Student: The target is a homeobox domain-containing protein from Adineta ricciae: MIDNIQYWNYLARCASALKQVEHRLTNEQIIYLNQYYTVKKTPSVSEIQLICAKFNMKGIWWLVDIEYWFCGRRLAEEEIQQRRRLAKKAAA

The starting design is an 88-residue minibinder: MSLVDEAEEVVFRMRGRDLPPELKLQYIIGILAFPEGEEPSGELADRDPSEEEEERYEELKREYPRASPEEQRRLVEEFLRAYRAEVQ

Predicted structure:
């Protein structure tokens, strides 16, 4: 893989994104995003644009912030699944 | 390789190479607006954009798709420089 500093920055932002982005969202918006995630874990760019429109978001950064939220949500789920696999192996 | 080129490669990994130029641009500036180690929720992300910032962004959106790759890098770098100067 290409050794790219901006890619590591992106991953770091995704890893912190649930906390960082959710600080700027209402509880209703957070509930909506989590419900959306149960239906589709990786929305298309068009779908992210529709979410931003639904939230009436006006900043130029919100598309990327919502993208990072979904990435961070996927990373958190993967981490939980990995811990469950390791715990299962330790019990066996 | 420039920072803009690095950010473009991240966009290619994230969404692919066929993303419309306006959306590619939006991701690139989002990646570069927060330098290494800075939080995504910096001052720009937390405030309403000024009329000048909105106008600079709209001009960038019009110019970027028609620009050569070298001009695209220049346009992005100039936008970010102006943005950073304004928030300091």
């Amino acid at each position: 893989m290409i050794d790219n500093i901006q890619y590591w920055n992106y991953l770091a932002r995704c890893a912190s994104a649930l906390k960082q982005v959710e600080h700027r969202l209402t509880n209703e918006q957070i509930i909506y995003l989590n419900q959306y995630y149960t239906v589709k874990k990786t929305p298309s760019v068009s779908e992210i644009q529709l979410i931003c429109a639904k939230f009436n978001m006006k900043g130029i950064w919100w598309l990327v912030d919502i993208e990072y939220w979904f990435c961070g949500r996927r990373l958190a789920e993967e981490e939980i699944q990995q811990r469950r696999r390791l715990a299962k192996k330790a019990a066996a | 390789m420039s920072l803009v080129d690095e950010a473009e490669e991240v966009v290619f990994r994230m969404r692919g190479r066929d993303l419309p130029p306006e959306l590619k641009l939006q991701y690139i500036i989002g990646i570069l607006a927060f330098p290494e180690g800075e939080e995504p929720s910096g001052e720009l992300a937390d405030r309403d954009p000024s009329e000048e910032e909105e106008e600079r962004y709209e001009e960038l959106k019009r110019e970027y798709p028609r620009a050569s790759p070298e001009e695209q890098r220049r346009l992005v770098e100039e936008f970010l420089r102006a943005y950073r100067a304004e928030v300091q």

How does it sit?

Tutor: Its first helix lies along the target's Gln6, Tyr7 and Tyr10, while its second meets the target's Val45 and the stretch from Ile60 to Glu67. The following loop reaches the target's Arg13, Gln20 and Arg24. All the structures and outcomes we discuss come from computational prediction, and none is a laboratory measurement.

Student: Each step mutates the incumbent, the best design so far. What about E9P+Y57R? Binder Glu9 grazes the target's Asn4, and Tyr57 rests against its Ile60.

Tutor: The pair is predicted to be severely damaging, leaving no reliable placement for the binder. Proline may disrupt the first helix, or arginine may suit the nonpolar Ile60 poorly; this step cannot separate them.

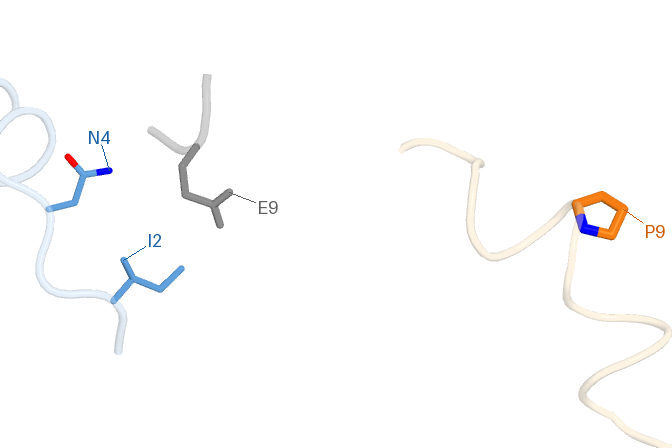
E9P beside target Ile2 and Asn4, overlaid on the earlier pose, with the old side chain gray, the new one orange and target residues blue. The close-ups each come from a single predicted structure, whose polar contacts are dashed; some don't hold up in repeat predictions, and the text doesn't count them.

Student: And E53I? Glu53, in the binder's third helix, has no consistent partner on the target.

Tutor: The modelled interface improves, making this the incumbent. Ile53 brushes the target's Ile60, and binder Pro49 now leans on that residue too, although binder Phe79 leaves it and Glu39 leaves target Gln20. Removing a charge beside a hydrophobic side chain plausibly helps.

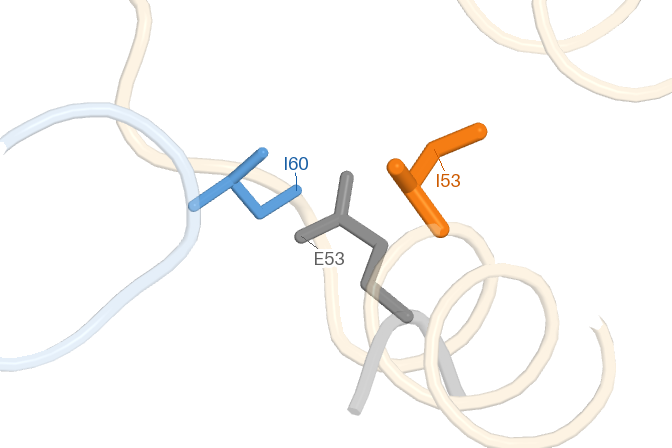
E53I near target Ile60.

Student: How does G30V fare? Gly30, in the binder's second helix, lightly touches the target's Trp61, Val64 and Tyr68.

Tutor: It scores far below the incumbent, and the binding arrangement becomes uncertain. Glycine probably lets the helix approach these residues closely, leaving no room for a branched side chain.

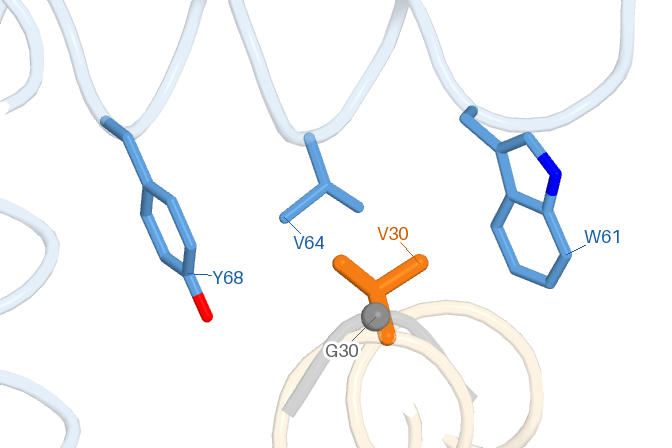
G30V facing target Trp61, Val64 and Tyr68.

Student: What happens with E6Y+A7H? Binder Glu6 contacts the target's Asn4 and Gln6, with a backbone hydrogen bond to Asn4, while Ala7 skims Gln6.

Tutor: Predicted binding is much weaker, with no dependable docking. Two new rings may crowd the first helix against the target, though either mutation could be responsible.

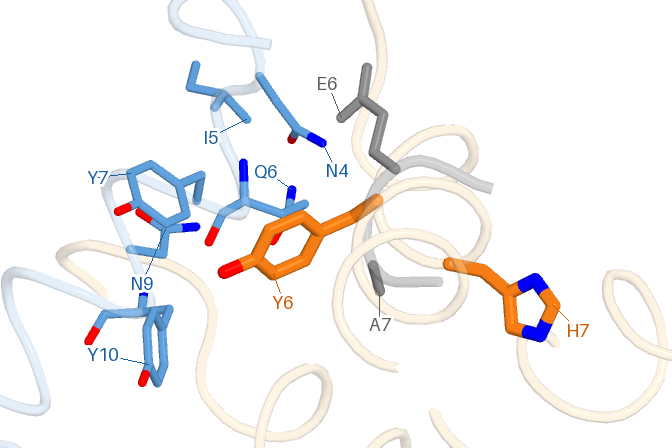
E6Y+A7H overlaid on the earlier pose, near target Asn4, Gln6 and Tyr10.

Student: Consider Y27H. Binder Tyr27, in the second helix, lies against the target's Val64 and Glu67 and hydrogen-bonds to the latter.

Tutor: The modelled interface deteriorates sharply, and no trustworthy complex emerges. Histidine is shorter and more polar, so it probably cannot both cover this surface and reach Glu67.

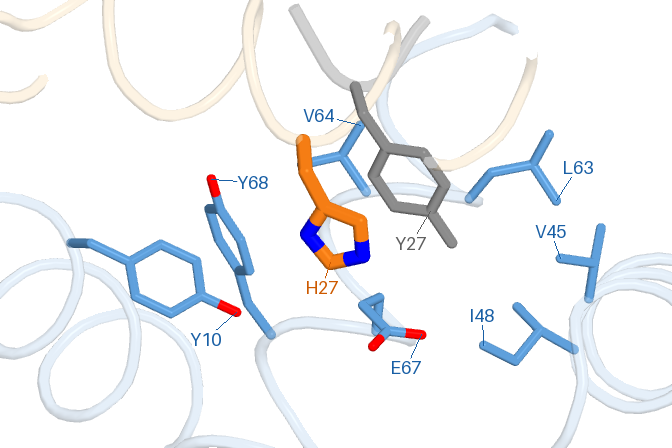
Y27H near target Leu63, Val64 and Glu67.

Student: What of I31F? Ile31, further along that binder helix, makes only glancing contact with the target's Gln6 and Tyr68.

Tutor: It is computed to be unfavorable. Phe31 reaches the target's Tyr10, but binder Glu6 loses its hold on target Asn4, and Pro49 leaves target Ile60. The larger ring may nudge the binder out of register.

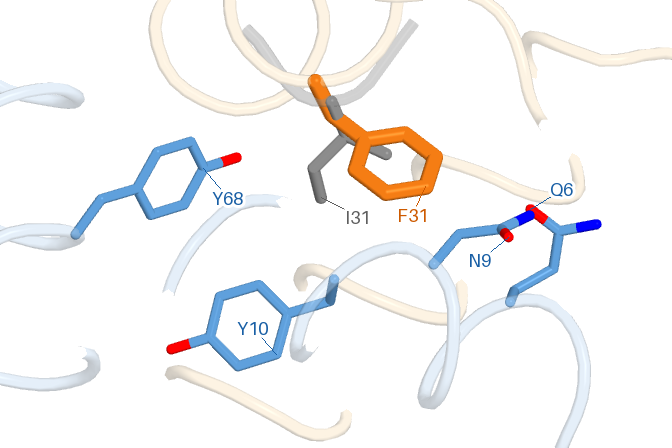
I31F among target Gln6, Tyr10 and Tyr68.

Student: And Y57H alone, where binder Tyr57 meets the target's Ile60?

Tutor: It scores about level with the incumbent and is not kept. His57 preserves the contact, although binder Pro40 separates from target Gln20. A smaller ring seems sufficient here.

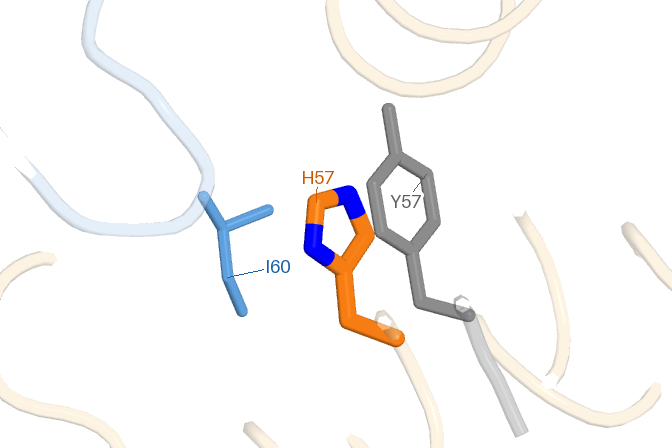
Y57H beside target Ile60.

Student: What does E36D do? Glu36, in the binder's loop, currently touches the target's Asn9.

Tutor: It is predicted to be tolerated, without displacing the incumbent. Asp36 only skims the target's Asn9 and Arg13, suggesting that the longer acid's contact contributes little.

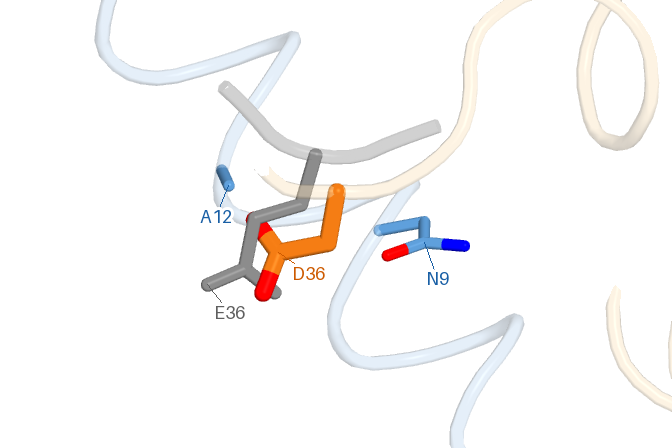
E36D near target Asn9 and Ala12.

Student: How about F34Y? Phe34, in the same binder loop, sits against the target's Arg13 and Trp61.

Tutor: Predicted binding is much stronger, and this becomes the incumbent. Tyr34 keeps both contacts, adds the target's Val64 and Tyr68, and hydrogen-bonds to its Asp65. Binder Gln26 and the Gly30 backbone gain hydrogen bonds to target Trp62 and Tyr68, respectively, while a few peripheral contacts lapse. The added hydroxyl probably anchors the ring and settles the neighboring helix.

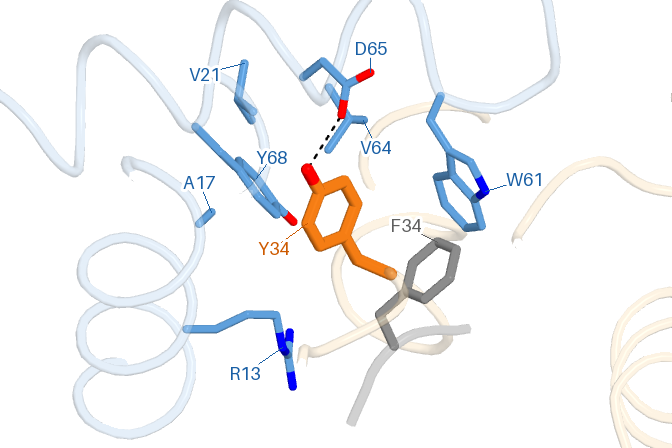
F34Y among target Arg13, Trp61, Val64, Asp65 and Tyr68.

Student: With the binder's Gly30 backbone now bonded to target Tyr68, what does G30S do?

Tutor: It is computed to be highly unfavorable. Ser30 presses against the target's Trp61 and Val64, and its backbone bonds to Arg13 instead. The binder repositions, and its Gln26 loses target Trp62. Taken with valine, this suggests that even a small side chain is too much.

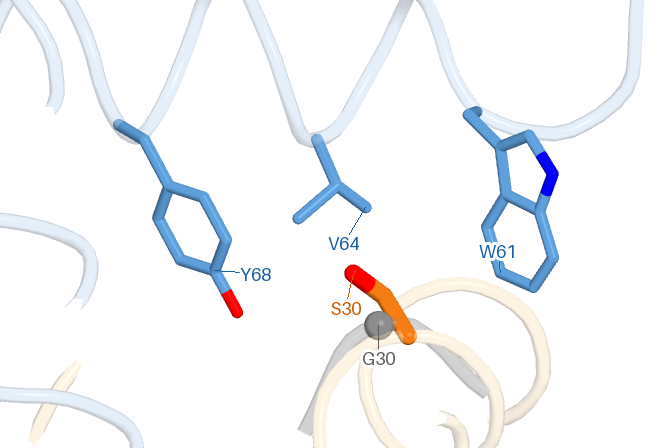
G30S facing target Trp61, Val64 and Tyr68.

Student: And Q26R? Binder Gln26 contacts the target's Trp62 and Leu63, hydrogen-bonding to the tryptophan.

Tutor: The modelled interface is about as good as before, so the incumbent stays. Arg26 retains both contacts but bonds to the backbone of target Gly59 and Ile60. Either long polar side chain apparently finds a partner.

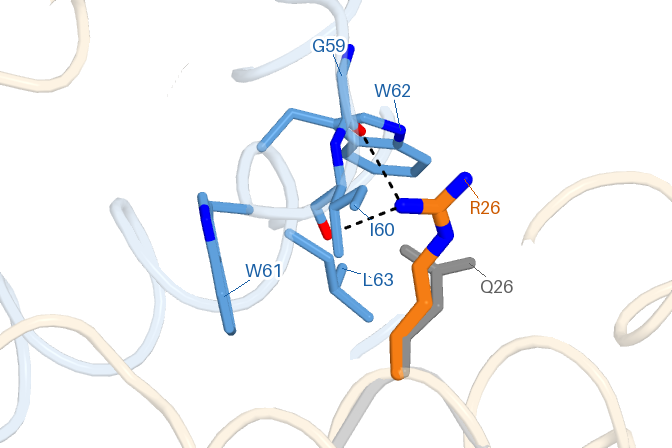
Q26R near target Gly59, Ile60, Trp62 and Leu63.

Student: What about Y27F+P49H? Binder Tyr27 touches the target's Leu63 and bonds to its Glu67, while Pro49 leans on its Ile60.

Tutor: Together they score far below the incumbent, and the binder's placement cannot be trusted. Phenylalanine lacks the hydroxyl that bonds to Glu67, a plausible cause, but replacing the loop's proline could matter as well.

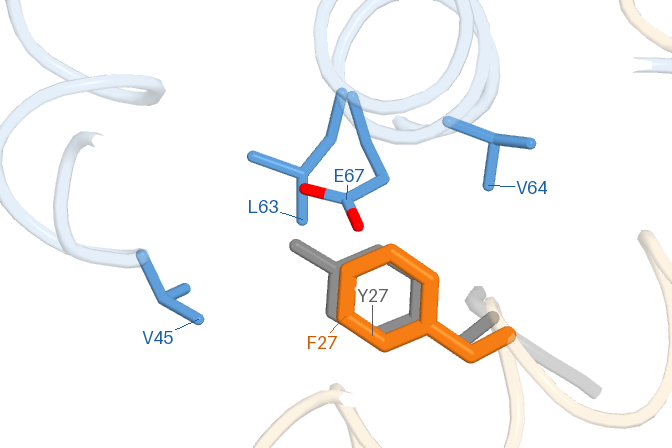
Y27F near target Leu63, Val64 and Glu67.

Student: Take V10Q+R47Q. Binder Val10 nestles among the target's Gln6, Tyr7 and Tyr10. Arg47, in the binder's loop, forms a salt bridge with target Asp65 and touches Trp61 and the similarly charged Arg24.

Tutor: This combination is predicted to be very damaging. Gln10 keeps only the target's Tyr10, Gln47 merely grazes Trp61, and binder Gln26 loses target Trp62. Both the reduced hydrophobic packing and the missing salt bridge could contribute.

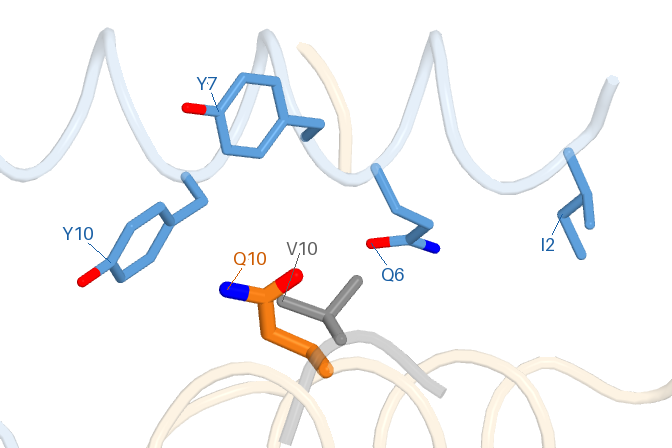
V10Q near target Gln6, Tyr7 and Tyr10.

Student: And E36M+D46G? Binder Glu36 now forms a salt bridge with the target's Arg13, while Asp46, also in the loop, makes no lasting contact.

Tutor: The pair is predicted to be advantageous and becomes the incumbent. Met36 lies along the target's Ala12, Arg13 and Ser16, and the Gly46 backbone hydrogen-bonds to its Trp61. The backbones of binder Leu32 and Tyr34 also bond to Arg13. Methionine's packing and glycine's flexibility may both help the loop settle, but neither is tested alone.

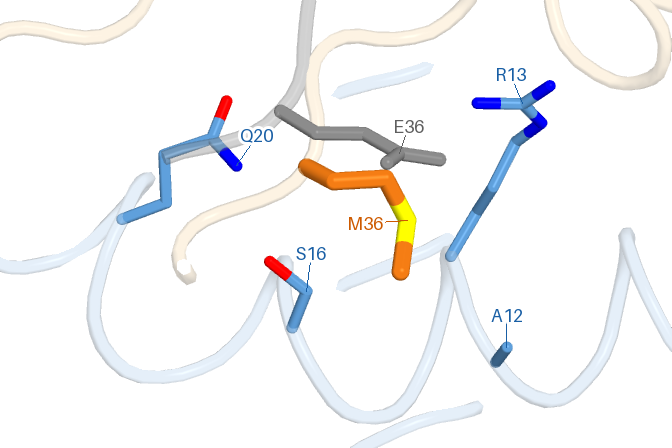
E36M along target Ala12, Arg13 and Ser16.

Student: What if M36Y replaces that binder methionine lying across target Ala12, Arg13 and Ser16?

Tutor: Predicted binding is weaker. Tyr36 keeps Ala12 and Arg13 but loses Ser16. A rigid ring probably follows this helical surface less well than a flexible chain.

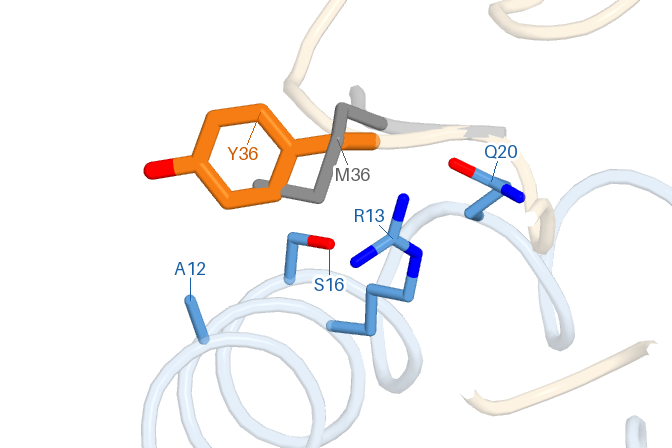
M36Y near target Ala12, Arg13 and Ser16.

Student: And E9I+M36Y? Binder Met36 has those same partners, and Glu9 just brushes the target's Asn4.

Tutor: The modelled interface deteriorates greatly. Ile9 meets the target's Met1, Tyr36 moves over to its Gln20 and Arg24, and binder Leu32 loses its backbone bond to target Arg13. Since M36Y alone costs less, E9I seems to add harm in this combination, though its contacts do not explain why.

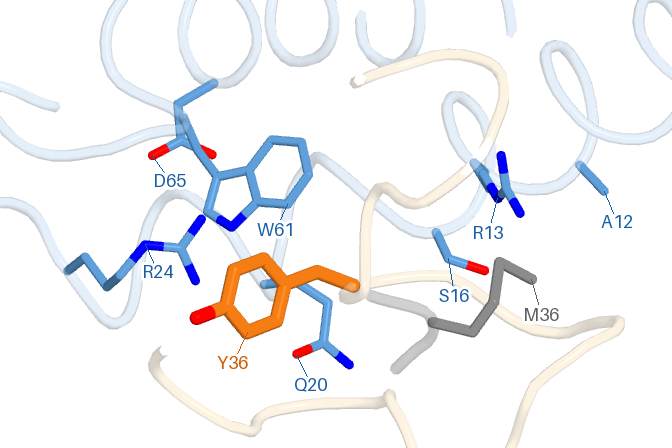
M36Y from the E9I+M36Y variant, with target Arg13, Ser16, Gln20 and Arg24.

Student: How does I31T fare? Binder Ile31 now rests against the target's Tyr10, with backbone hydrogen bonds to its Arg13 and Tyr68.

Tutor: It scores far below the incumbent. Thr31 bonds to Tyr68 but loses Tyr10 and Arg13. The binder moves, separating its Val10 from target Gln6 and its Met14 from target Tyr10. A polar group seems poorly suited to this aromatic neighborhood.

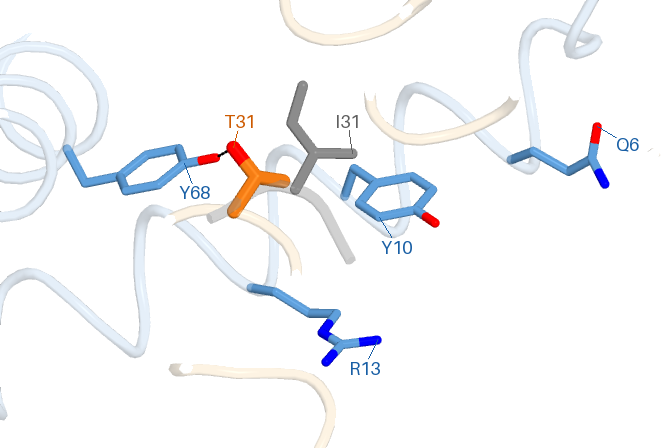
I31T among target Tyr10, Arg13 and Tyr68.

Student: What about Y27K? Binder Tyr27 still contacts the target's Leu63 and hydrogen-bonds to its Glu67.

Tutor: It is computed to be strongly unfavorable, with no credible docked arrangement. Lysine could in principle pair with Glu67, but charge apparently cannot substitute for tyrosine's broad ring and well-placed hydroxyl.

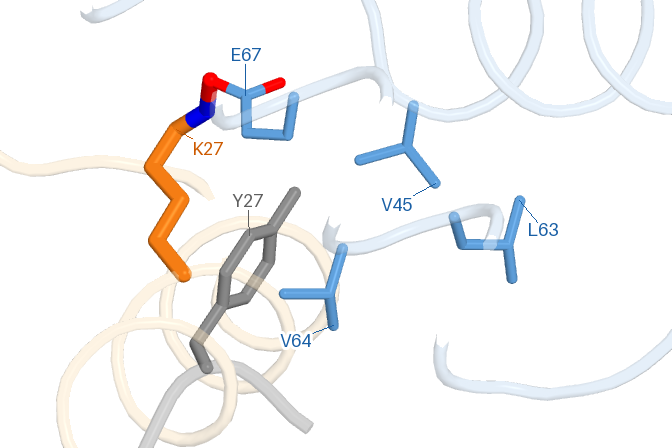
Y27K near target Leu63 and Glu67.

Student: And I31V, where binder Ile31 touches target Tyr10 and bonds through its backbone to Arg13 and Tyr68?

Tutor: It is predicted to be tolerated, leaving the incumbent in place. Val31 preserves all those interactions. Valine resembles threonine in shape, so their different outcomes point to a need for nonpolar character, while phenylalanine suggests a size limit.

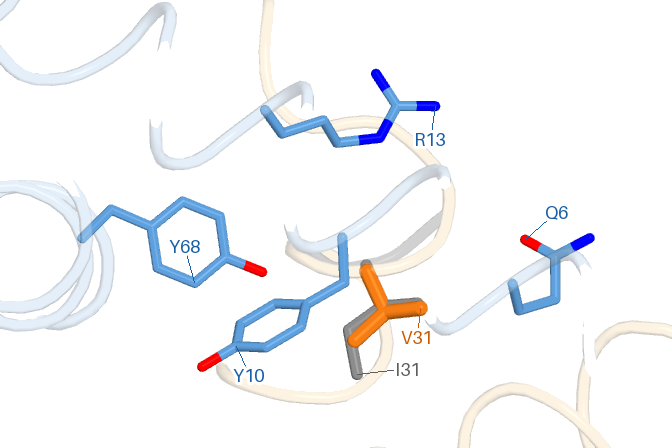
I31V among target Tyr10, Arg13 and Tyr68.

Student: Which design comes out best overall?

Tutor: The one carrying E53I+F34Y+E36M+D46G, which scores far above the start and has a confidently predicted interface: MSLVDEAEEVVFRMRGRDLPPELKLQYIIGILAYPMGEEPSGELAGRDPSEEIEERYEELKREYPRASPEEQRRLVEEFLRAYRAEVQ

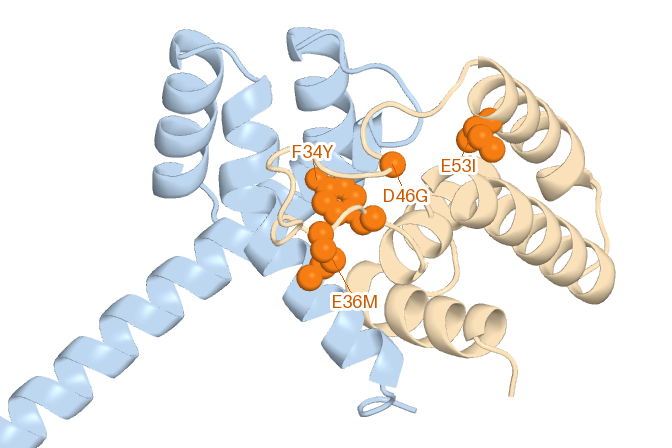
The final complex, with the target pale blue, the binder pale orange and side chains that differ from the start as orange spheres.

Student: So what does this target want from a binder?

Tutor: The predictions favor two tyrosines that combine packing with hydrogen bonding: binder Tyr27 against target Leu63 and Glu67, and binder Tyr34 among target Arg13, Trp61, Val64 and Tyr68, bonding to Asp65. Between them, they favor glycine at binder position 30 and isoleucine or valine at 31, where the backbone meets target Arg13 and Tyr68.

Around that center, they favor an isoleucine at 53 near target Ile60, and a loop with Met36 along the target's helix and Gly46 beside its Trp61. Binder Val10 and Arg47 are worth retaining, though the evidence concerns the pair. Position 26 accepts glutamine or arginine, and 57 accepts tyrosine or histidine.

The predictions argue against replacing Tyr27, adding a side chain at 30, placing a bulky or polar residue at 31, or putting tyrosine at 36. More tentatively, they discourage proline or added bulk in the first helix near the target's amino terminus.